# A histidine among aromatics: designing against a maturase domain

A histidine sits on a helix of this target, with a tyrosine one turn away and a tryptophan one turn the other way. More tryptophans lie nearby, along with a stretch of arginines and lysines. The target is a group II intron maturase-specific domain-containing protein from Actinomycetes, possibly just one domain of it, and the binder is a 66-residue minibinder.

Target: MARDITHIDEGLDFLGWRIQRHRKRGTRQYHIYTYPSKKAVLAVQRKLKTIRRAVEPNQPLDDLLRRVNATTRGWCGYFRPGASSATFAYLNHYLWQTVWRWLRRKHRKATWKQLRHRYCGGGWWPAGEHRDLIDLEKIGTSRYRYRGANIPTPWPDKDEENRAA

Starting binder: MSKYDIILEFLYSTNKELRKKKDDLKAKIEEAGKDSDGDKVLKVELIDKNGNIYIKIFIDMGFFEE

A model of the two together, with the target as the first chain:
Amino acid sequence: MARDITHIDEGLDFLGWRIQRHRKRGTRQYHIYTYPSKKAVLAVQRKLKTIRRAVEPNQPLDDLLRRVNATTRGWCGYFRPGASSATFAYLNHYLWQTVWRWLRRKHRKATWKQLRHRYCGGGWWPAGEHRDLIDLEKIGTSRYRYRGANIPTPWPDKDEENRAA
Amino acid sequence: MSKYDIILEFLYSTNKELRKKKDDLKAKIEEAGKDSDGDKVLKVELIDKNGNIYIKIFIDMGFFEE
């Protein structure tokens, strides 16, 4: 369906994408960037929270990881063509916290060092018996250009996350 | 090692671009209210010398307590 052209300096959302002109860092040049919209990020965050709450703590970590990985892989596959790397890095930490919160519920008496040893092998990235938590830093994007002062952080702030809960 | 140090170690270990810029970034960590589960959270910002935010996250204060 044809739509009115939104002024590109104001940006627009289309099919989960944010499309907006930004100043390229350190220059007077402007570029058009396409990256995940805040609504798209909030939607995947809500799905991840629902999964965390639906997988019972007495289930093995692999059950959580299977569902979290499937949801996240699909979302990231859609957004890989964009200037999405900063949003993927942000979402990586949200994803880690989703799993970590579940692990703390599963093992209420464990310290963070014990959880790290048991599930992360001395690193920080959780792994179950059959699969690792997906790492969004390892999912390549087609465009790595976004970094800088002239693009606000394109993910939700805390108030927006809390409202979407 | 303080929990702030642990949080920063976590961030740098899980983000290649932050590791590359570690010496050029300043960390700001401050209490930032509660999340939707009622848990206290910290706001963590890594900021360059020009004031540009490279990452801003909110992390549960309790994740790195004993």
């Amino acid at each position: 369906m044809a739509r009115d052209i939104t002024h590109i300096d104001e940006g627009l959302d289309f099919l989960g994408w944010r499309i907006q002109r930004h100043r390229k860092r350190g220059t007077r040049q402007y570029h058009i960037y396409t990256y995940p919209s805040k609504k798209a990020v909030l939607a995947v965050q809500r799905k991840l929270k629902t999964i965390r709450r639906a997988v019972e703590p007495n289930q093995p970590l692999d059950d959580l990881l299977r569902r979290v990985n499937a949801t996240t892989r699909g979302w990231c596959g859609y957004f890989r063509p964009g200037a999405s790397s900063a949003t993927f890095a942000y979402l990586n930490h949200y994803l880690w916290q989703t799993v970590w919160r579940w692990l703390r519920r599963k093992h209420r008496k464990a310290t963070w060092k014990q959880l790290r040893h048991r599930y992360c092998g001395g690193g920080w990235w959780p792994a179950g018996e059959h699969r690792d938590l997906i790492d969004l830093e390892k999912i390549g994007t087609s465009r790595y250009r976004y970094r800088g002062a002239n693009i606000p952080t394109p993910w939700p702030d805390k108030d927006e996350e809390n409202r979407a809960a | 090692m303080s929990k702030y140090d642990i949080i920063l170690e976590f961030l740098y270990s899980t983000n290649k671009e932050l590791r590359k810029k570690k010496d050029d970034l300043k960390a700001k960590i401050e209490e930032a209210g509660k999340d939707s589960d009622g848990d206290k959270v910290l706001k963590v910002e890594l900021i360059d010398k020009n004031g540009n935010i490279y990452i801003k996250i909110f992390i549960d204060m309790g994740f790195f307590e004993e």

Every structure and outcome here comes from computation, with no assay behind any verdict. Each variant carries two substitutions and is compared with the best design so far. Substituted residues belong to the binder, and the residues they touch belong to the target.

## The tryptophans and the basic patch

Q: Glu9 pairs with Arg116 and hydrogen-bonds to Trp124, while Phe64 lies against Trp96 and Trp124. Should we expect Glu9→Ala + Phe64→Leu to leave predicted binding intact, or change it?

A: Change it, much for the worse. Ala9 only grazes Trp124, and Leu64 loses both of its tryptophan packing partners. Losing the ring, the salt bridge or both could be responsible.

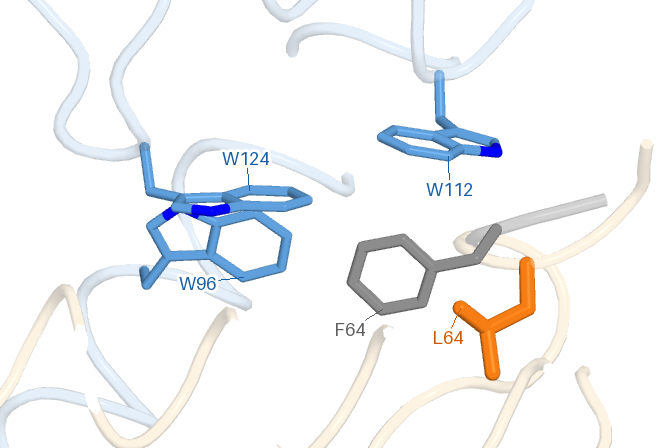
Phe64→Leu near Trp96, Trp112 and Trp124, with the old side chain gray, the new one orange and target residues blue. Only one of the repeated predictions is pictured each time, with dashes for its possible hydrogen bonds; some don't hold up in repeat predictions, and the text doesn't count them.

Q: Phe58 rests on Lys158, and Asp60 pairs with Arg101 and Arg104. Both backbones hydrogen-bond to Gln97. Would Phe58→Val + Asp60→Gln strengthen the modelled grip?

A: No, it stays roughly where it was. Val58 keeps its backbone bond, and Gln60 hydrogen-bonds to Arg104. Neither this ring nor this charge seems essential.

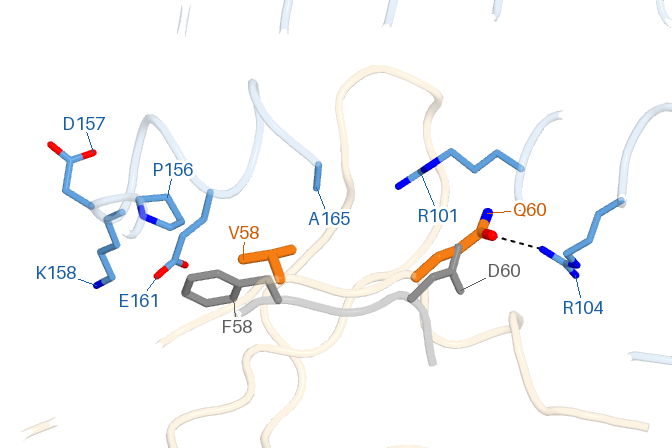
Phe58→Val + Asp60→Gln, with Arg101, Arg104 and Lys158.

Q: Glu17 hardly reaches Arg147, whereas Asp37 forms salt bridges with Arg52 and Arg53. Is Glu17→Asp + Asp37→Gly predicted to be a stronger binder, a weaker one, or no different?

A: A much weaker binder, with no reliable placement on the target. Asp37 is the likelier cause, since glycine removes a charge that serves two arginines and may loosen the loop.

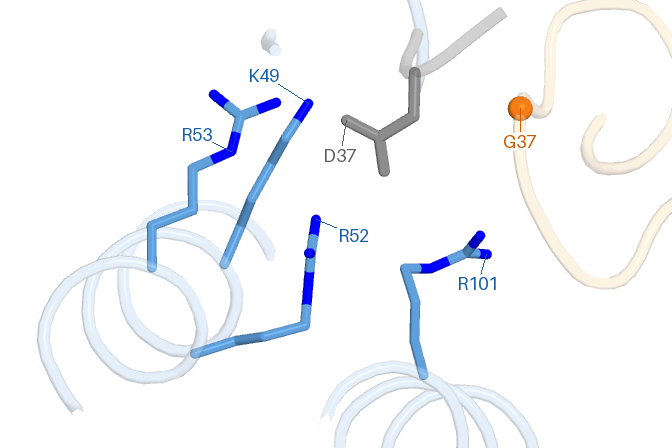
Asp37→Gly, overlaid on the earlier pose beside Lys49, Arg52 and Arg53.

Q: Asp35 pairs with Arg101, and Phe63 nestles among Trp96, Gln97, Trp100, Arg101 and Arg104. With Asp35→Leu + Phe63→Ala, does predicted binding drop?

A: Yes, steeply, and again the binder's position is uncertain. Leucine cannot make the salt bridge and alanine cannot fill the ring's space, so either might account for it.

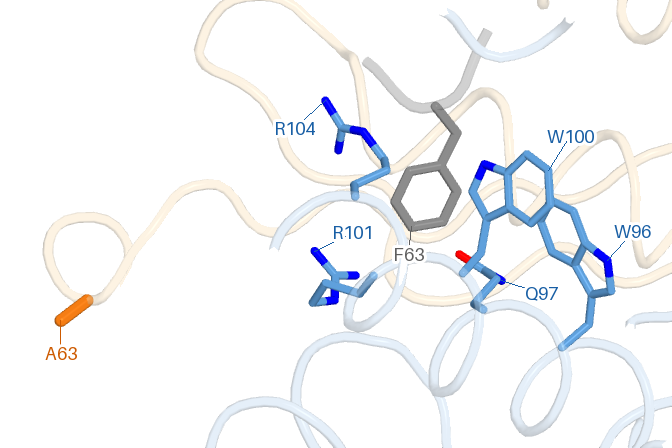
Phe63→Ala, overlaid on the earlier pose among Trp96, Gln97, Trp100, Arg101 and Arg104.

## Around His93 and its neighboring loops

Q: Ile6 sits against Trp112 and Trp124, and Lys56 skims Tyr90 and Trp155. Does Ile6→Ala + Lys56→Tyr show enhanced computed affinity over the best design so far?

A: No, it is greatly diminished. Ala6 loses most of its contact, Tyr56 settles onto Tyr90 and His93, and the binder shifts. Its Ile57 leaves its packing against those same two residues, so the new ring may displace a useful contact.

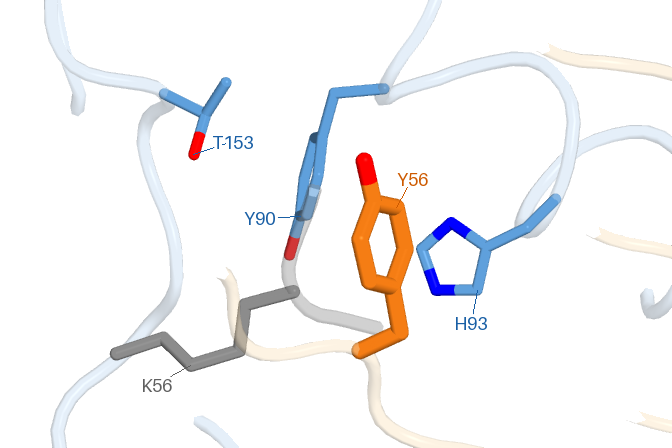
Lys56→Tyr beside Tyr90, His93 and Thr153.

Q: Asn15 brushes Ala89, His93 and Glu137, while Ser36 hydrogen-bonds to Lys49 and, through its backbone, Asn162. Does Asn15→Ser + Ser36→Asp help or hurt predicted binding?

A: It helps, and this variant becomes the best design so far. Ser15 hydrogen-bonds to Glu137, and Asp36 makes a salt bridge with Lys49. Both are sensible polar pairings, but their separate effects are unknown.

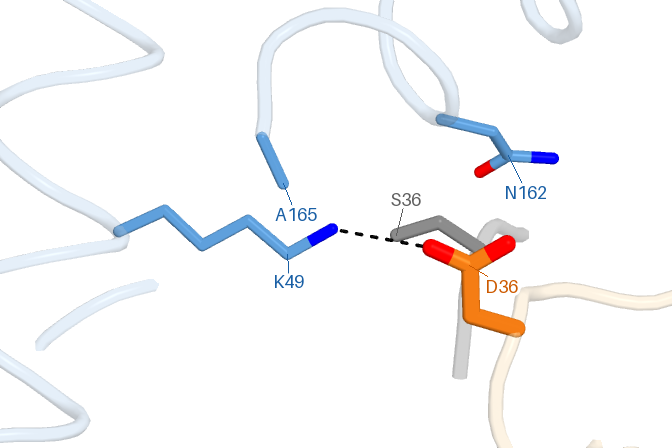
Ser36→Asp with Lys49, Asn162 and Ala165.

Q: Thr14 hydrogen-bonds to His93 and touches Trp124 and Trp125. Lys21 lies near the similarly charged Arg25. Should we expect Thr14→Leu + Lys21→Trp to preserve modelled binding, or alter it?

A: Alter it, sharply for the worse. Trp21 finds no lasting partner. Leu14 touches more aromatic surface but cannot hydrogen-bond to His93 as threonine does, hinting that this spot prefers a small polar group.

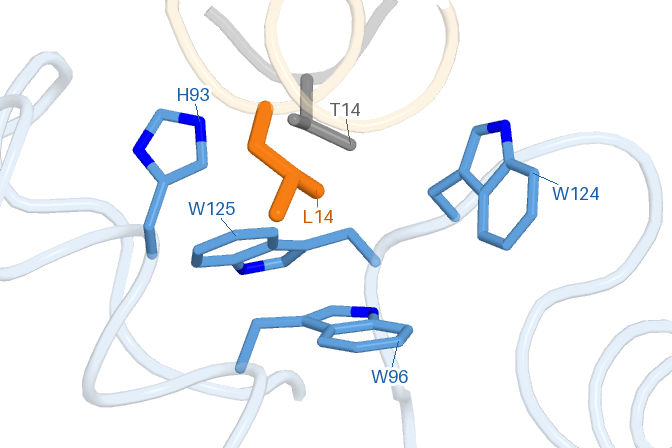
Thr14→Leu among His93, Trp96, Trp124 and Trp125.

Q: Glu9 still bonds to Arg116 and Trp124, and Lys56 still skims Tyr90 and Trp155. Would Glu9→Asp + Lys56→Leu tighten the predicted grip?

A: No, it weakens it greatly. The shorter Asp9 keeps Trp124 but loses Arg116, Leu56 leans on Tyr90 and Trp155, and the binder's Thr14 loses its bond to His93. Both variants that replace Lys56 fare badly, which casts suspicion on hydrophobic residues there, though neither changes it alone.

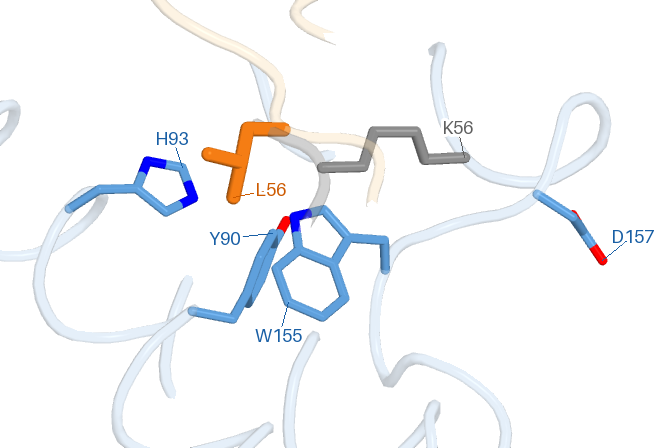
Lys56→Leu with Tyr90, His93, Trp155 and Asp157.

Q: Glu17 now lies against Glu137, acid beside acid, and Ile55 touches Trp155. Where does the prediction put Glu17→Phe + Ile55→Tyr: stronger, weaker or unchanged?

A: Stronger, and both substitutions are carried forward. Phe17 covers Ser85, Ala86 and Ala89 while keeping a backbone bond to Glu137. Tyr55 contacts Ala89, Tyr90, His93 and Trp155, and hydrogen-bonds to His93 and the Ala89 backbone. Relieving repulsion and fitting a ring with a polar tip could both contribute.

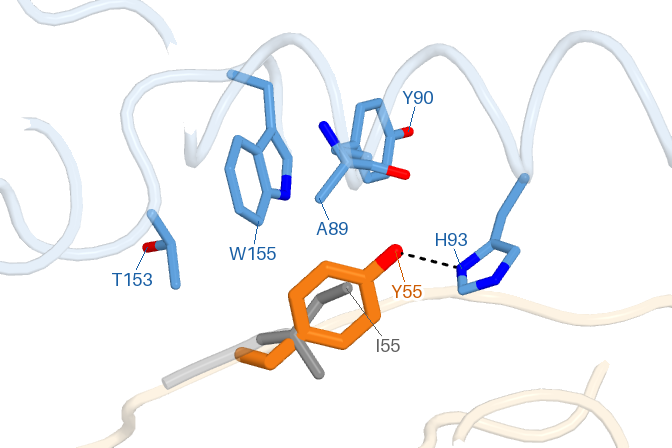
Ile55→Tyr among Ala89, Tyr90, His93 and Trp155.

Q: Ser15 hydrogen-bonds to Glu137, and Glu65 just reaches Trp112. Does computed binding fall with Ser15→Thr + Glu65→Asp?

A: No, it holds steady, so the best design so far stands. Thr15 bonds to His93 instead, and Asp65 remains peripheral. One hydrogen bond apparently stands in for another.

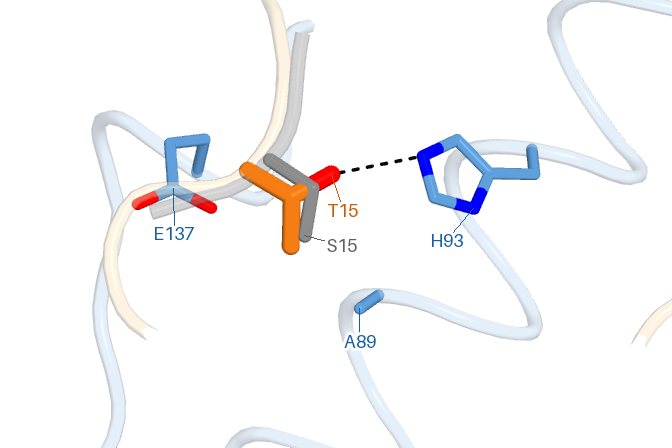
Ser15→Thr near Ala89, His93 and Glu137.

Q: Phe10 lies across His93, Trp96 and Trp124, and Leu11 touches His93. Is predicted affinity enhanced by Phe10→Leu + Leu11→Phe?

A: No, it is comparable. Leu10 keeps both tryptophans, and Phe11 covers His93. Hydrophobic coverage seems to matter more than which position supplies the ring.

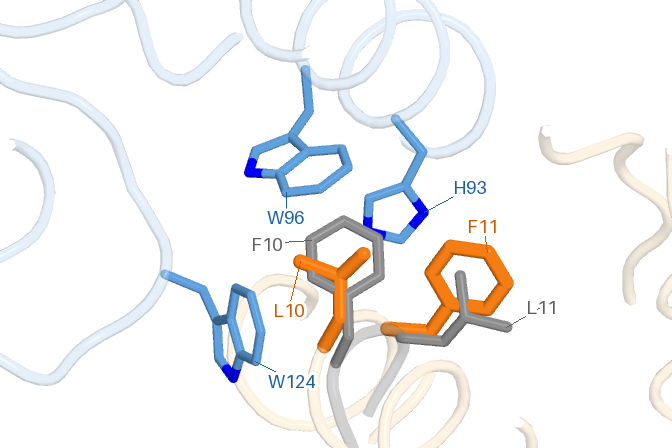
Phe10→Leu + Leu11→Phe against His93, Trp96 and Trp124.

Q: Tyr55 spans Ala89, Tyr90, His93 and Trp155, while Ile59 rests on Gln97. Does Tyr55→Thr + Ile59→Leu help or hurt in the model?

A: It hurts. Thr55 retains only Trp155, whereas Leu59 still meets Gln97. That points to the tyrosine's lost packing and hydrogen bonds as the probable cause.

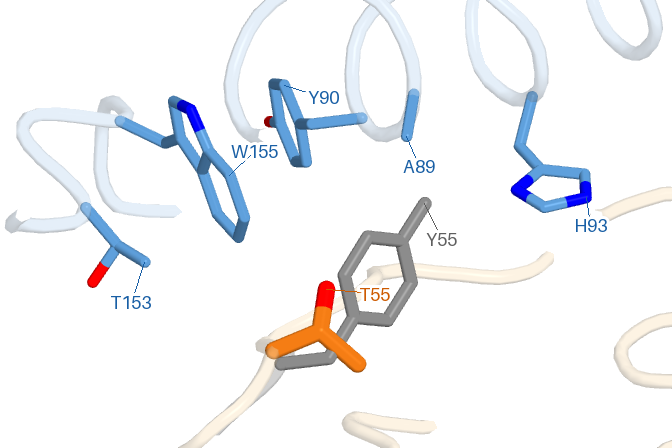
Tyr55→Thr with Ala89, Tyr90, His93 and Trp155.

## The binder's tail and the charged rim

Q: Ile59 touches Gln97, and the terminal Glu66 pairs with Lys113. Should Ile59→Met + Glu66→Asp leave predicted binding intact, or change it?

A: Leave it intact. Met59 keeps Gln97, and Asp66 trades the salt bridge for contact with Thr111. An ion pair at a presumably mobile chain end may be worth little.

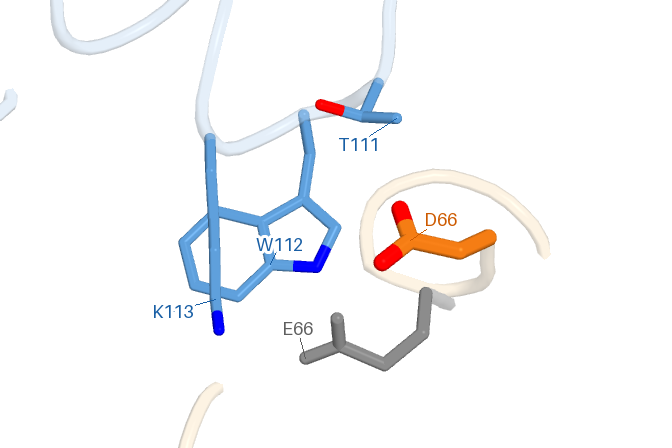
Glu66→Asp near Thr111, Trp112 and Lys113.

Q: Asp36 pairs with Lys49, and Phe63 occupies its site between Trp96 and Arg104. Would Asp36→Lys + Phe63→Leu strengthen the computed hold?

A: No, it stays about level. Leu63 still meets Gln97, Trp100 and Arg101, so leucine appears bulky enough. Lys36 puts a positive charge near Lys49 and Arg53, and the contacts do not explain why this is tolerated. The result cautions against crediting the earlier gain to Asp36's salt bridge.

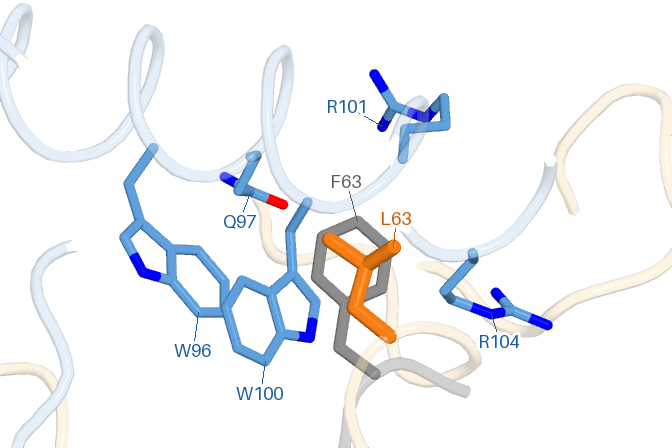
Phe63→Leu among Trp96, Gln97, Trp100, Arg101 and Arg104.

Q: Lys16 bonds to Glu137 through its backbone, and Asp36 contacts Lys49, Asn162 and Ala165. Does Lys16→Val + Asp36→His sort as stronger, weaker or unchanged in predicted binding?

A: Unchanged. Val16 keeps the backbone bond, which needs no particular side chain, and His36 hydrogen-bonds to Lys49. Position 36 again looks permissive.

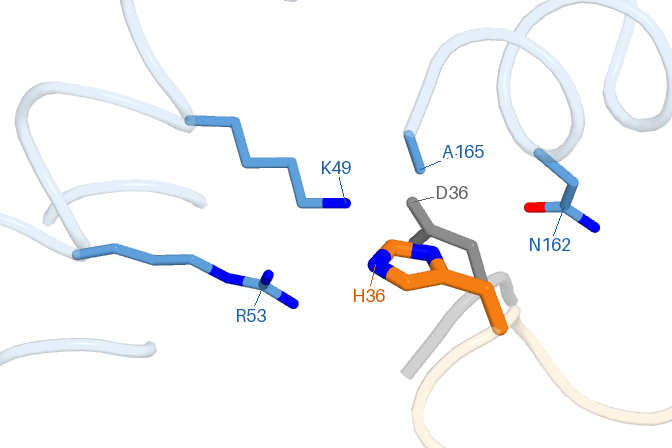
Asp36→His with Lys49, Arg53, Asn162 and Ala165.

## The Trp124 face

Q: Phe10 covers His93, Trp96 and Trp124, while Thr14 bonds to His93 beside Trp124 and Trp125. Does modelled binding drop with Phe10→Tyr + Thr14→Gln?

A: Yes, a long way. Tyr10 gains a hydrogen bond to His93, but Gln14 makes none, and the binder's Tyr55 loses its own. As with leucine, a longer side chain at 14 may disturb the arrangement around the histidine.

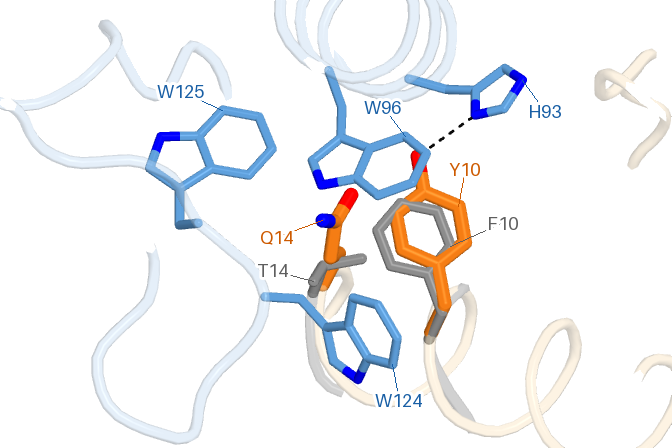
Phe10→Tyr + Thr14→Gln with His93, Trp96, Trp124 and Trp125.

Q: Lys20 has no consistent target partner, and Glu65 only grazes Trp112. Does Lys20→Gly + Glu65→Lys raise expected affinity?

A: No, it is comparable. Gly20 stays out of contact and Lys65 is as marginal as the glutamate, probably explaining why even a charge reversal passes unnoticed.

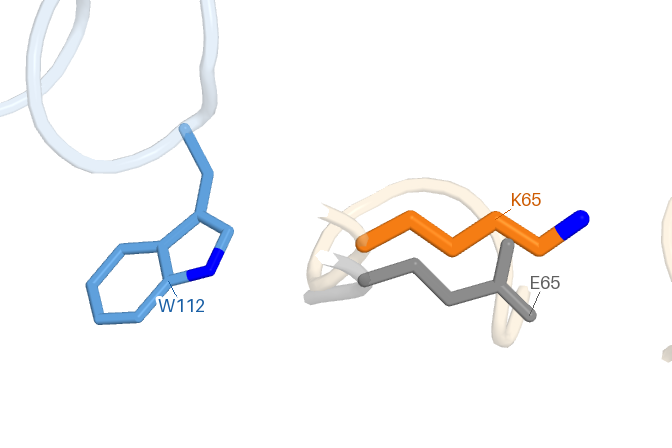
Glu65→Lys beside Trp112.

Q: In the best design so far, Glu9 hydrogen-bonds to Trp124 without the Arg116 salt bridge, and Phe10 lies on His93, Trp96 and Trp124. Does Glu9→Met + Phe10→Tyr help or hurt predicted binding?

A: Neither. Met9 scarcely reaches Trp124, and Tyr10 keeps the phenylalanine's packing. Tolerance of Tyr10 here makes Gln14 the likelier problem in their pairing. Glu9 also looks dispensable in this design, which tentatively points to Leu64 and Leu56 in the earlier losses involving position 9.

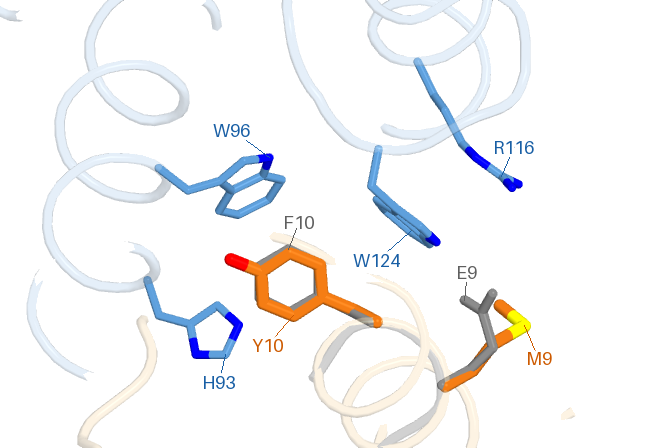
Glu9→Met + Phe10→Tyr with His93, Trp96, Arg116 and Trp124.

## The whole interface

The best design overall carries Asn15→Ser + Glu17→Phe + Ser36→Asp + Ile55→Tyr. It is predicted to bind far better than the starting design, with a confidently modelled interface.

Final binder: MSKYDIILEFLYSTSKFLRKKKDDLKAKIEEAGKDDDGDKVLKVELIDKNGNIYYKIFIDMGFFEE

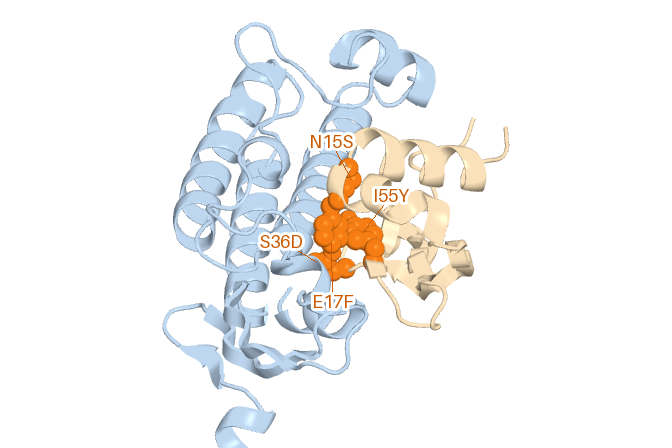
The final complex, with the target pale blue, the binder pale orange and side chains that differ from the start as orange spheres.

So what does this target want? Because substitutions come in pairs, each position's role is an inference. Around the target's His93, the predictions favor a small hydrogen-bonding threonine at binder position 14 and a tyrosine at 55 that both packs and bonds. They also favor the design with phenylalanine at 17, over the target's Ser85, Ala86 and Ala89, and serine or threonine at 15.

The target's tryptophans appear to need hydrophobic cover from the binder: Ile6, Phe64, and a ring or leucine at 10 and 63. Its arginines are best met by keeping the binder's Asp37, and possibly Asp35. Binder positions 16, 20, 36, 58, 60, 65 and 66 accept the changes tried.

The predictions argue against lengthening Thr14, making Lys56 hydrophobic, shrinking Ile6, Tyr55 or Phe64, cutting Phe63 down to alanine, and removing the acid at 37. Above all, they favor adding contact in ways that preserve the binder's hydrogen bonds to His93.